# Shaping an antibody Fv against a DUF951 protein

A methionine sits on a β-strand at the centre of this site, with isoleucines just before it and charged side chains around it. The target is a DUF951 domain-containing protein from the Terrabacteria group, and the binder is an antibody Fv. All structures and binding outcomes here are predicted, not measured.

Target sequence: MISNDEYQLDSIVEMKKAHPCLSKSKQFKVVRLGADIKIKCLGCGNIIMLERNDFNSKVKKILKK

Starting design: VH: EVQLVESGPSLVKPSQTLSLTCSVTGDSITRNYWNWIRKFPGNKLEFMGYISYSGRTVYKPSLKSRISITRDTSKNQYFLQLNSVTAEDTATYYCARNHAIDNAILAVIAYWGQGTSVTVSS VL: DIQMTQTTSSLSASLGDGITISCRASQDISNQLNWYQQKPDGTVKLLIYYASNLQSGVPSRFSGSGSGTDYSLTISNLEQEDIATYFCQQSEELPWTFGGGTKLEIK

Folding the sequences together gives this model.
């Protein structure tokens, strides 16, 4: 599980599971920070919303800080 | 399919607390985000706040001193309390859930209840 | 707060026509723009999310376009069931905010 200070706005992350879109991308860009975080699927462009602690547990690795 | 139904009093006196219930079927309120929105006379819509799948709340800042959103997971219901109401709180109140694709919740309000009309008047 | 403006409050059109409803944001909302339909009976339905994605079950005669601060909803081949008020809404930043609505009437 990563911590909040390992990423910032515009960071790119690899998630443990792919987004259920046609591209099946695991790569997401952080587009909003806060208690709820928004991440944009780099395959399809959909913006997913989840709680920040939940996000921190679902990241496989940070690709760009 | 998810269904949301608002319930509560249609008339509330000024300075009292408005209390509404959203009853949810077809989904669990421990999944997704659960919103309250109201529509004023004249068709102005206002987002009021939400309660998350873990029970954490977010409120519109201008309402923060007067609003409370809570839930009862055993009844699959969530609630709105709005304190110290005035005639300006007269509106139709909606509960609503965010859109989701499989387990991915989108930052989009998608499924609305039918709304409940509340008048604040002496 | 981000202000959403629908300058046209009401439109009148004929069956089979096409219409376009405009929505402007007070700042860039990066395509985080949704469209809702509220029918006369009060029912509210999501039509378009993220500017151009058609919600499941919505007829393909509805489409959304735009970017930055300027967005549009287009309804082609108007049908009687399209009598409604249409609202845009931004989800870029909290609090989420709505346009004032555009009421569509069929003449």
């Amino acid at each position: 599980m990563i911590s909040n200070d390992e990423y910032q706005l515009d960071s790119i992350v690899e998630m443990k599971k792919a987004h259920p879109c046609l591209s099946k991308s695991k790569q997401f860009k952080v587009v909003r920070l806060g208690a709820d975080i928004k991440i944009k699927c780099l395959g399809c462009g959909n913006i997913i919303m989840l709680e920040r602690n939940d996000f921190n547990s679902k990241v496989k690795k940070i690709l760009k800080k | 399919e998810v269904q949301l139904v608002e319930s509560g009093p249609s008339l509330v006196k000024p300075s009292q607390t408005l209390s509404l219930t959203c009853s949810v079927t077809g989904d669990s309120i421990t999944r997704n985000y659960w919103n309250w929105i109201r529509k004023f006379p004249g068709n102005k819509l206002e987002f009021m706040g939400y309660i998350s799948y873990s029970g954490r709340t977010v409120y519109k800042p201008s309402l923060k001193s007067r609003i409370s959103i809570t839930r009862d997971t055993s009844k699959n219901q969530y609630f709105l309390q709005l304190n110290s109401v005035t005639a300006e709180d007269t509106a139709t109140y909606y509960c609503a859930r965010n859109h989701a694709i499989d387990n991915a919740i989108l930052a989009v309000i998608a499924y609305w209840g039918q709304g409940t009309s509340v008048t604040v008047s002496s | 707060d981000i202000q959403m403006t629908q300058t046209t409050s009401s439109l009148s059109a004929s069956l089979g026509d096409g219409i376009t409803i405009s929505c402007r944001a007070s700042q860039d909302i990066s395509n985080q723009l949704n469209w809702y339909q509220q029918k006369p009976d009060g029912t509210v339905k999501l039509l378009i999310y993220y500017a151009s994605n058609l919600q499941s079950g919505v007829p393909s005669r509805f489409s959304g376009s735009g970017s930055g601060t300027d967005y549009s909803l287009t309804i082609s081949n108007l049908e009687q069931e399209d009598i409604a008020t249409y609202f845009c809404q931004q989800s870029e930043e909290l609090p989420w905010t709505f346009g004032g609505g555009t009421k569509l009437e069929i003449k």

Numbering is sequential along each chain. Antibody residues are marked heavy or light, and unmarked residues belong to the target. At the start, heavy CDR-H1 and CDR-H2 surround Asp36 and Glu51, CDR-H3 lies along Ile48 and Met49, and the light chain meets Lys38, Asn46 and Ile47. Each mutant is made from, and compared with, the best design so far, called the template.

## 1. Heavy Asn103Gly

Computed binding stays about level. Neither residue keeps a steady contact with the target, which suggests that this CDR-H3 side chain contributes little.

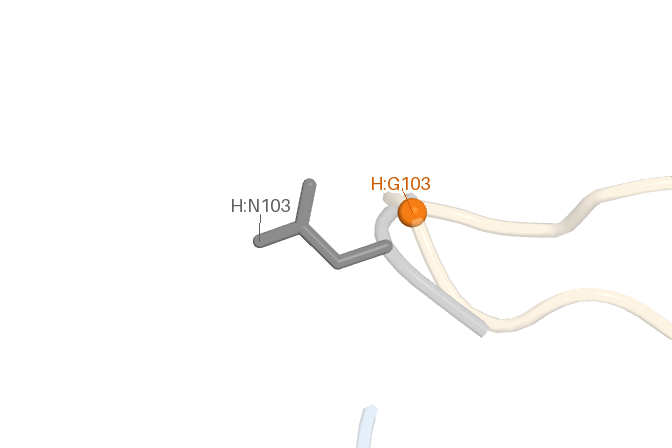
Heavy Asn103Gly, with no target residue near enough to draw; close-ups show old side chains in gray, new ones in orange and target residues in blue. These views use one predicted model apiece and draw its polar contacts as dashes; the description keeps to bonds found in a majority of the models.

## 2. Heavy Tyr53Ser + Ile101Phe + Ile105Phe

The modelled interface deteriorates. The new CDR-H3 rings settle around His19 and Ile48, but heavy 105 loses its backbone hydrogen bond with Met49. Heavy Ser53 still bonds to Asp54 while giving up Glu51. The pose shifts, drawing heavy Tyr33 off Asp36 and Met49, and the added hydrophobic contact apparently cannot compensate.

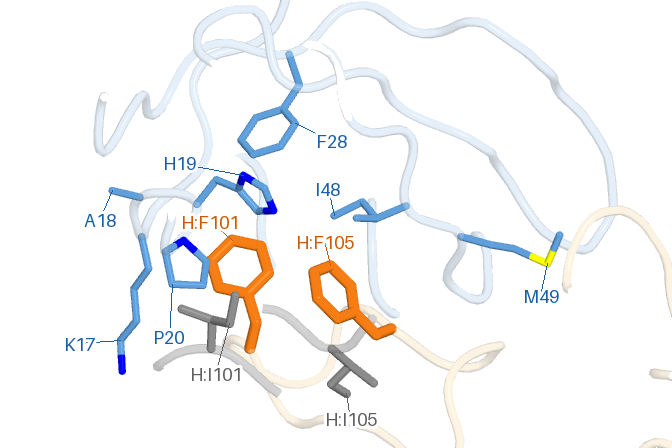
Heavy Ile101Phe + Ile105Phe near His19, Pro20, Ile48 and Met49, with the old binder laid onto the new pose.

## 3. Heavy Tyr33Asn

Computed binding goes down sharply. This CDR-H1 tyrosine lies against Asp36 and Met49 and hydrogen-bonds to Asp36 and the Glu51 backbone. Asparagine only grazes Met49. It is polar too, but probably too short to span these partners.

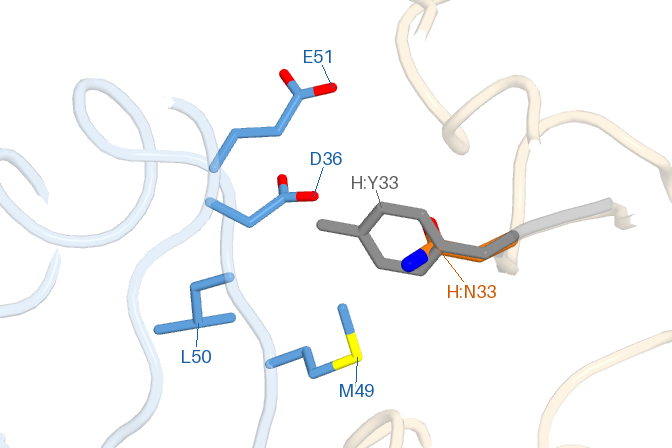
Heavy Tyr33Asn beside Asp36, Met49, Leu50 and Glu51.

## 4. Heavy Tyr53His + light Ser91Gln

The modelled interface deteriorates badly, and the antibody cannot be placed reliably. In the template, heavy Tyr53 bonds to Asp54 and the Glu51 backbone, while the backbone of light Ser91 bonds to Lys38. Either replacement could be responsible.

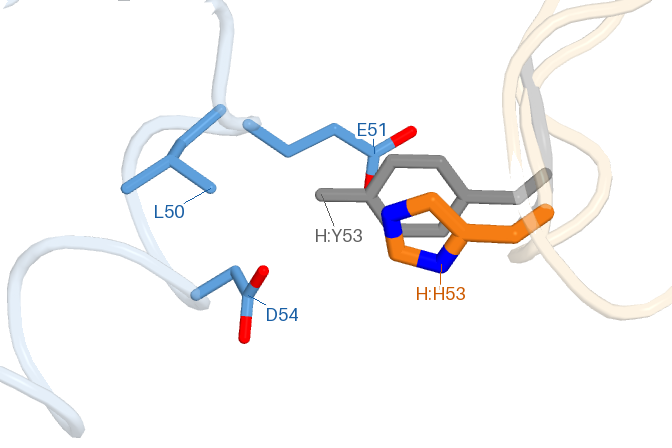
Heavy Tyr53His beside Leu50, Glu51 and Asp54.

## 5. Heavy Asp102Trp

Computed binding is essentially unchanged. Aspartate and tryptophan both rest on Pro20, so this CDR-H3 position seems to have room for bulk without rewarding it.

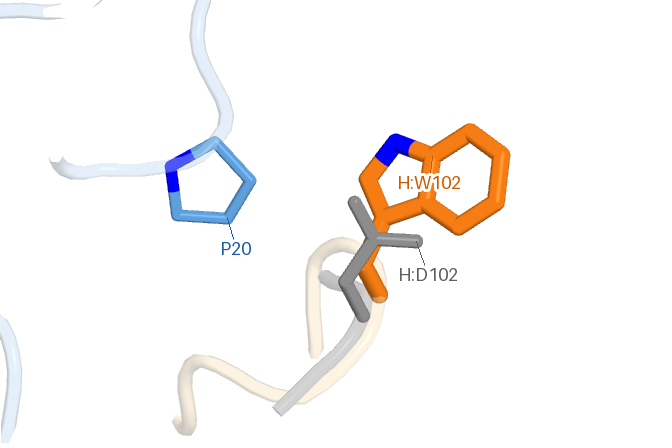
Heavy Asp102Trp beside Pro20.

## 6. Heavy Leu106Val + Ala107Ser + light Tyr50Phe

Computed binding goes down. Heavy Val106 is as loosely engaged as the leucine. Heavy Ser107 trades alanine's packing against Lys38 and Met49 for a hydrogen bond to Lys38. Without its hydroxyl, light Phe50 loses the bond to the Ile47 backbone and most of its packing, and light Asn53 releases Asn46. These losses plausibly outweigh the gain.

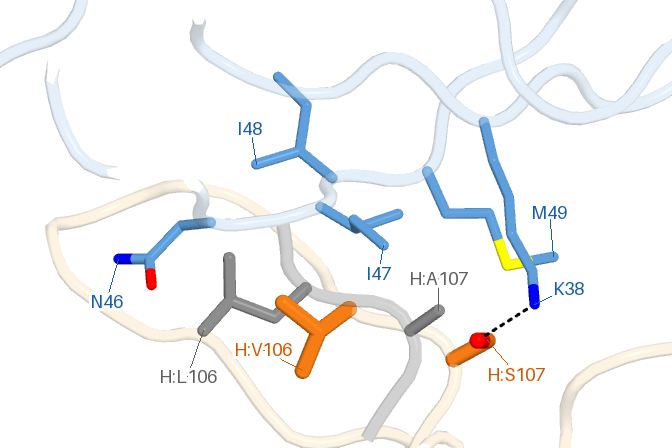
Heavy Leu106Val + Ala107Ser near Lys38, Asn46, Ile47, Ile48 and Met49.

## 7. Light Gln32Glu

The modelled interface improves. In CDR-L1, a hydrogen bond to Lys38 becomes a salt bridge, while the similarly shaped side chain still lies against Ile47. Pairing the charges is the likely benefit, even though light Asn53 loses its bond to Asn46. This mutant becomes the template.

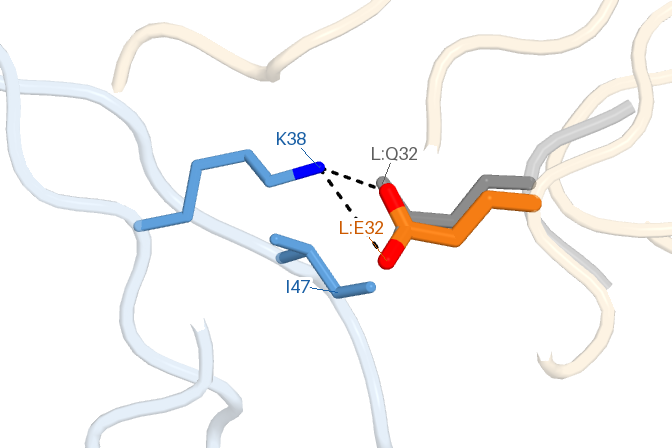
Light Gln32Glu beside Lys38 and Ile47.

## 8. Heavy Ala104Lys + Ala107Ser + light Glu32Asn

Computed binding goes down steeply. Heavy Lys104 keeps contact with Ile48 and adds Pro20. Heavy Ser107 bonds to Lys38 but lacks the backbone bond to Ile47 that alanine makes in this template. Light Asn32, shorter and neutral, hardly reaches Lys38 or Ile47, making it a reasonable suspect, though it is not tested alone.

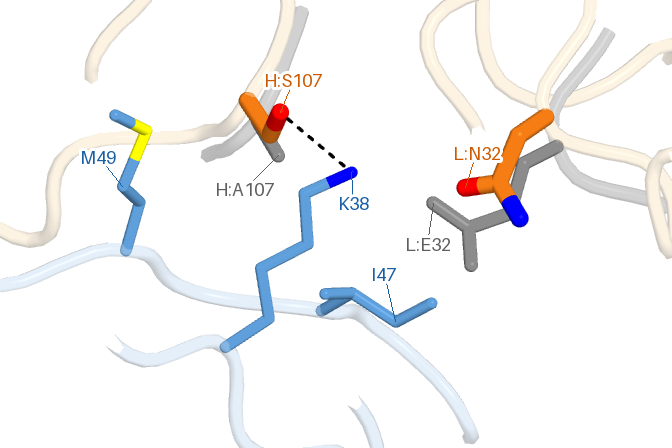
Heavy Ala107Ser + light Glu32Asn near Lys38, Ile47 and Met49.

## 9. Heavy Val58Thr + Leu106Tyr

Computed binding goes up. Heavy 58 only brushes Asp36, before and after. Heavy Leu106 skims the target strand, whereas tyrosine rests on Ile48 and hydrogen-bonds to His19. Nearby, heavy Ile101 gains Pro20 and light Asn53 regains Asn46, while heavy Ala107 loses hold of Lys38 and Ile47. The contacts point to the tyrosine without proving its share. Both replacements enter the template.

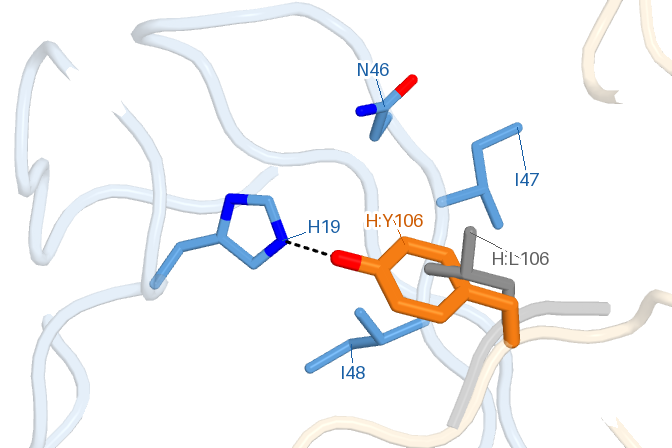
Heavy Leu106Tyr near His19, Asn46, Ile47 and Ile48.

## 10. Heavy Ser52Thr + Tyr106Trp + light Glu93Arg

The modelled interface deteriorates. Heavy Thr52 preserves serine's contacts with Glu51, but heavy Trp106 leaves His19 and Ile48 for Asn46. Light Arg93 puts a positive charge close to the target's Arg32. Both the lost hydrogen bond and charge repulsion may contribute.

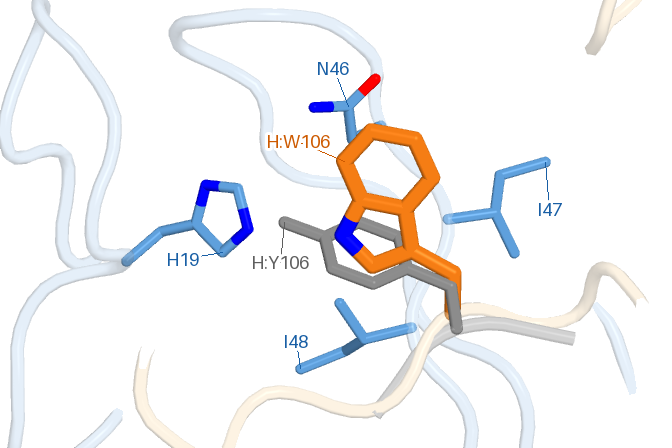
Heavy Tyr106Trp near His19, Asn46, Ile47 and Ile48.

## 11. Heavy Tyr33Phe + Ser54Lys

Computed binding goes down. Heavy Phe33 still covers Asp36 and Met49 and adds Leu50, but has no hydroxyl for Asp36 or the Glu51 backbone. Heavy Lys54 leans on Glu51 without forming a salt bridge, and serine's hydrogen bond is gone. Packing alone seems a poor substitute on this acidic patch.

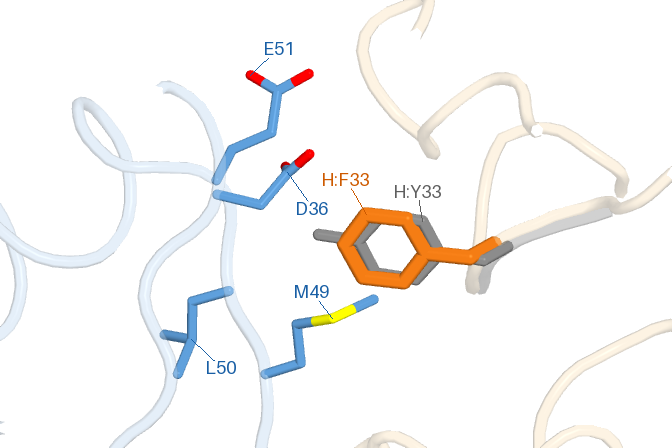
Heavy Tyr33Phe beside Asp36, Met49, Leu50 and Glu51.

## 12. Heavy Ala107Gly

Removing this methyl group makes the modelled interface deteriorate. Glycine scarcely meets Met49, and the effect spreads: heavy Ile105 loses its backbone bond with Met49, heavy Tyr106 its bond to His19, and heavy Ala104 its contact with Pro20. A more flexible CDR-H3 may be slipping out of position.

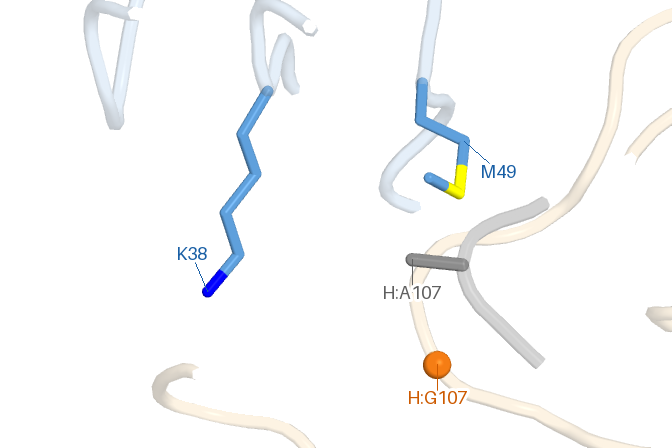
Heavy Ala107Gly beside Lys38 and Met49.

## 13. Heavy Tyr33Asn + Asn98Gly + Asp102Tyr

Computed binding goes far down, and the pose becomes uncertain. In the template, heavy Asn98 only grazes Met49 and heavy Asp102 rests on Pro20. Heavy Tyr33Asn is already costly alone in mutant 3, so it is the likeliest cause.

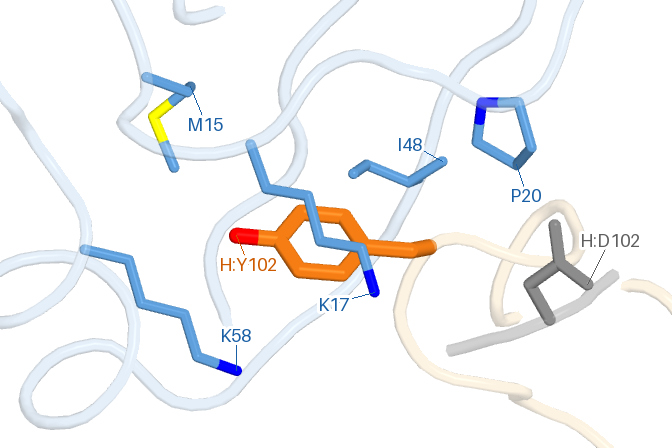
Heavy Asp102Tyr near Lys17, Pro20 and Ile48, with the mutant laid onto the template's pose.

## 14. Heavy Tyr53Trp + Asp102Asn + light Ser91Tyr

The modelled interface deteriorates severely, leaving no dependable pose from which to read contacts. Heavy 102 tolerates a larger change in mutant 5, so suspicion falls on the other positions. As in mutant 4, heavy 53 loses the tyrosine that fits Glu51 and Asp54, and light 91 grows considerably beside Lys38.

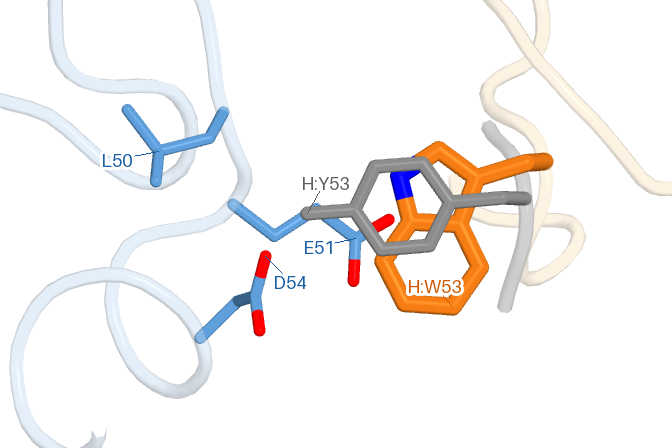
Heavy Tyr53Trp beside Leu50, Glu51 and Asp54.

## 15. Heavy Asp102Glu + Tyr106Phe + light Asn53Ile

Computed binding goes down. Heavy Glu102 keeps the Pro20 contact, but heavy Phe106, like tryptophan earlier, exchanges His19 and Ile48 for Asn46. Light Ile53 cannot replace asparagine's hydrogen bond to Asn46. The loss of these polar links probably matters.

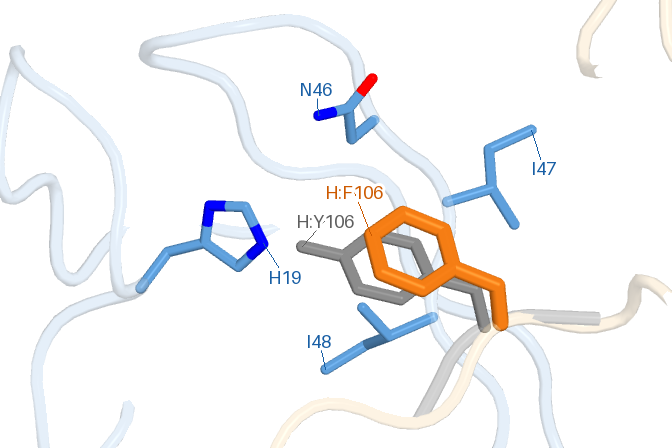
Heavy Tyr106Phe near His19, Asn46, Ile47 and Ile48.

## 16. Heavy Ala107Pro + light Asn53Arg + Ser91Thr

The modelled interface improves. Where heavy Ala107 touches only Met49, proline nestles against Lys38, Ile47, Ile48 and Met49, and its ring may also stiffen the loop. Light Arg53 lies along Asn46 and bonds to the Cys44 backbone instead. Light Thr91 retains the backbone bond to Lys38. Their separate contributions are unknown, and all three enter the template.

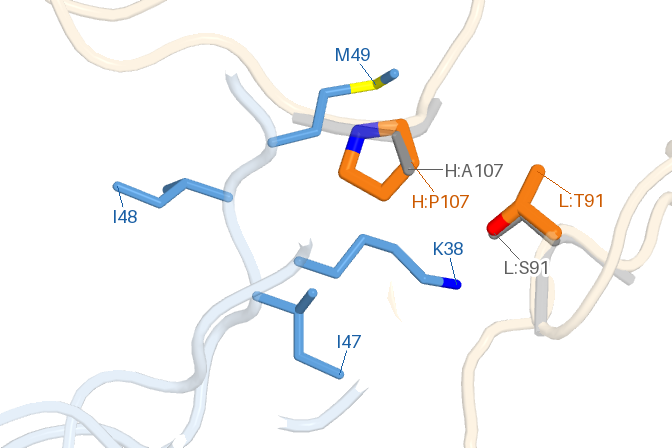
Heavy Ala107Pro + light Ser91Thr near Lys38, Ile47, Ile48 and Met49.

## 17. Light Glu32Gln

Computed binding holds roughly steady, and the template keeps glutamate. Glutamine turns the Lys38 salt bridge back into a hydrogen bond and still touches Ile47. The charge appears to matter less here than in mutant 7, for reasons these contacts do not reveal.

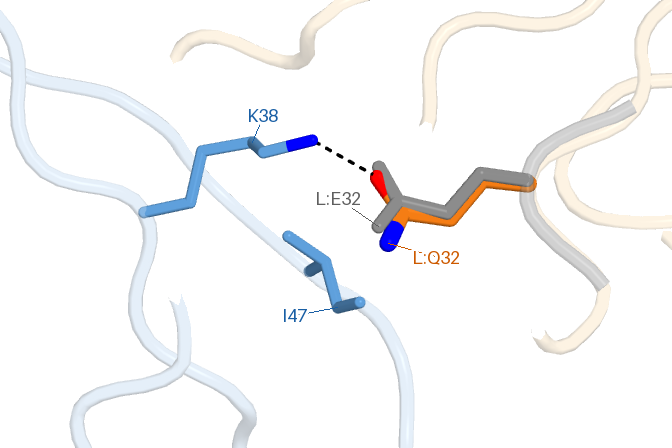
Light Glu32Gln beside Lys38 and Ile47.

## What the target asks of a binder

Mutant 16 is the best design, carrying heavy Val58Thr + Leu106Tyr + Ala107Pro and light Gln32Glu + Asn53Arg + Ser91Thr. Its computed binding is far above that of the starting design, and its interface is predicted with confidence.

Final design: VH: EVQLVESGPSLVKPSQTLSLTCSVTGDSITRNYWNWIRKFPGNKLEFMGYISYSGRTTYKPSLKSRISITRDTSKNQYFLQLNSVTAEDTATYYCARNHAIDNAIYPVIAYWGQGTSVTVSS VL: DIQMTQTTSSLSASLGDGITISCRASQDISNELNWYQQKPDGTVKLLIYYASRLQSGVPSRFSGSGSGTDYSLTISNLEQEDIATYFCQQTEELPWTFGGGTKLEIK

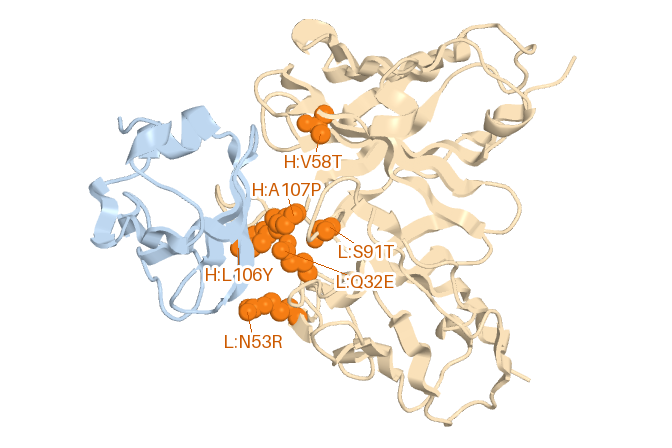
The final complex, with the target pale blue, the binder pale orange and side chains that differ from the start as orange spheres.

On the acidic patch of Asp36, Glu51 and Asp54, the predictions favor side chains that both pack and donate hydrogen bonds. Heavy Tyr33 has the clearest support, accompanied by heavy Tyr50 and Tyr53, the small hydroxyls of heavy Ser52 and Ser54, and the salt bridges of heavy Arg56.

Along the central strand, they favor a CDR-H3 that keeps the heavy 105 backbone paired with Met49, reaches His19 with tyrosine at heavy 106, and fits a compact nonpolar residue, preferably proline, at heavy 107. Lys38 suits glutamate or glutamine at light 32 and a small residue at light 91. The stretch from Cys44 to Ile47 suits hydrogen-bond donors such as light Tyr50 and Arg53. Heavy 102 and 103 appear permissive.

Asparagine at heavy 33 and glycine at heavy 107 each lower computed binding on their own. On evidence from combined replacements, the predictions also disfavor stripping hydroxyls from the interface tyrosines, serine at heavy 107, bulk at light 91, and positive charge facing the target's Arg32.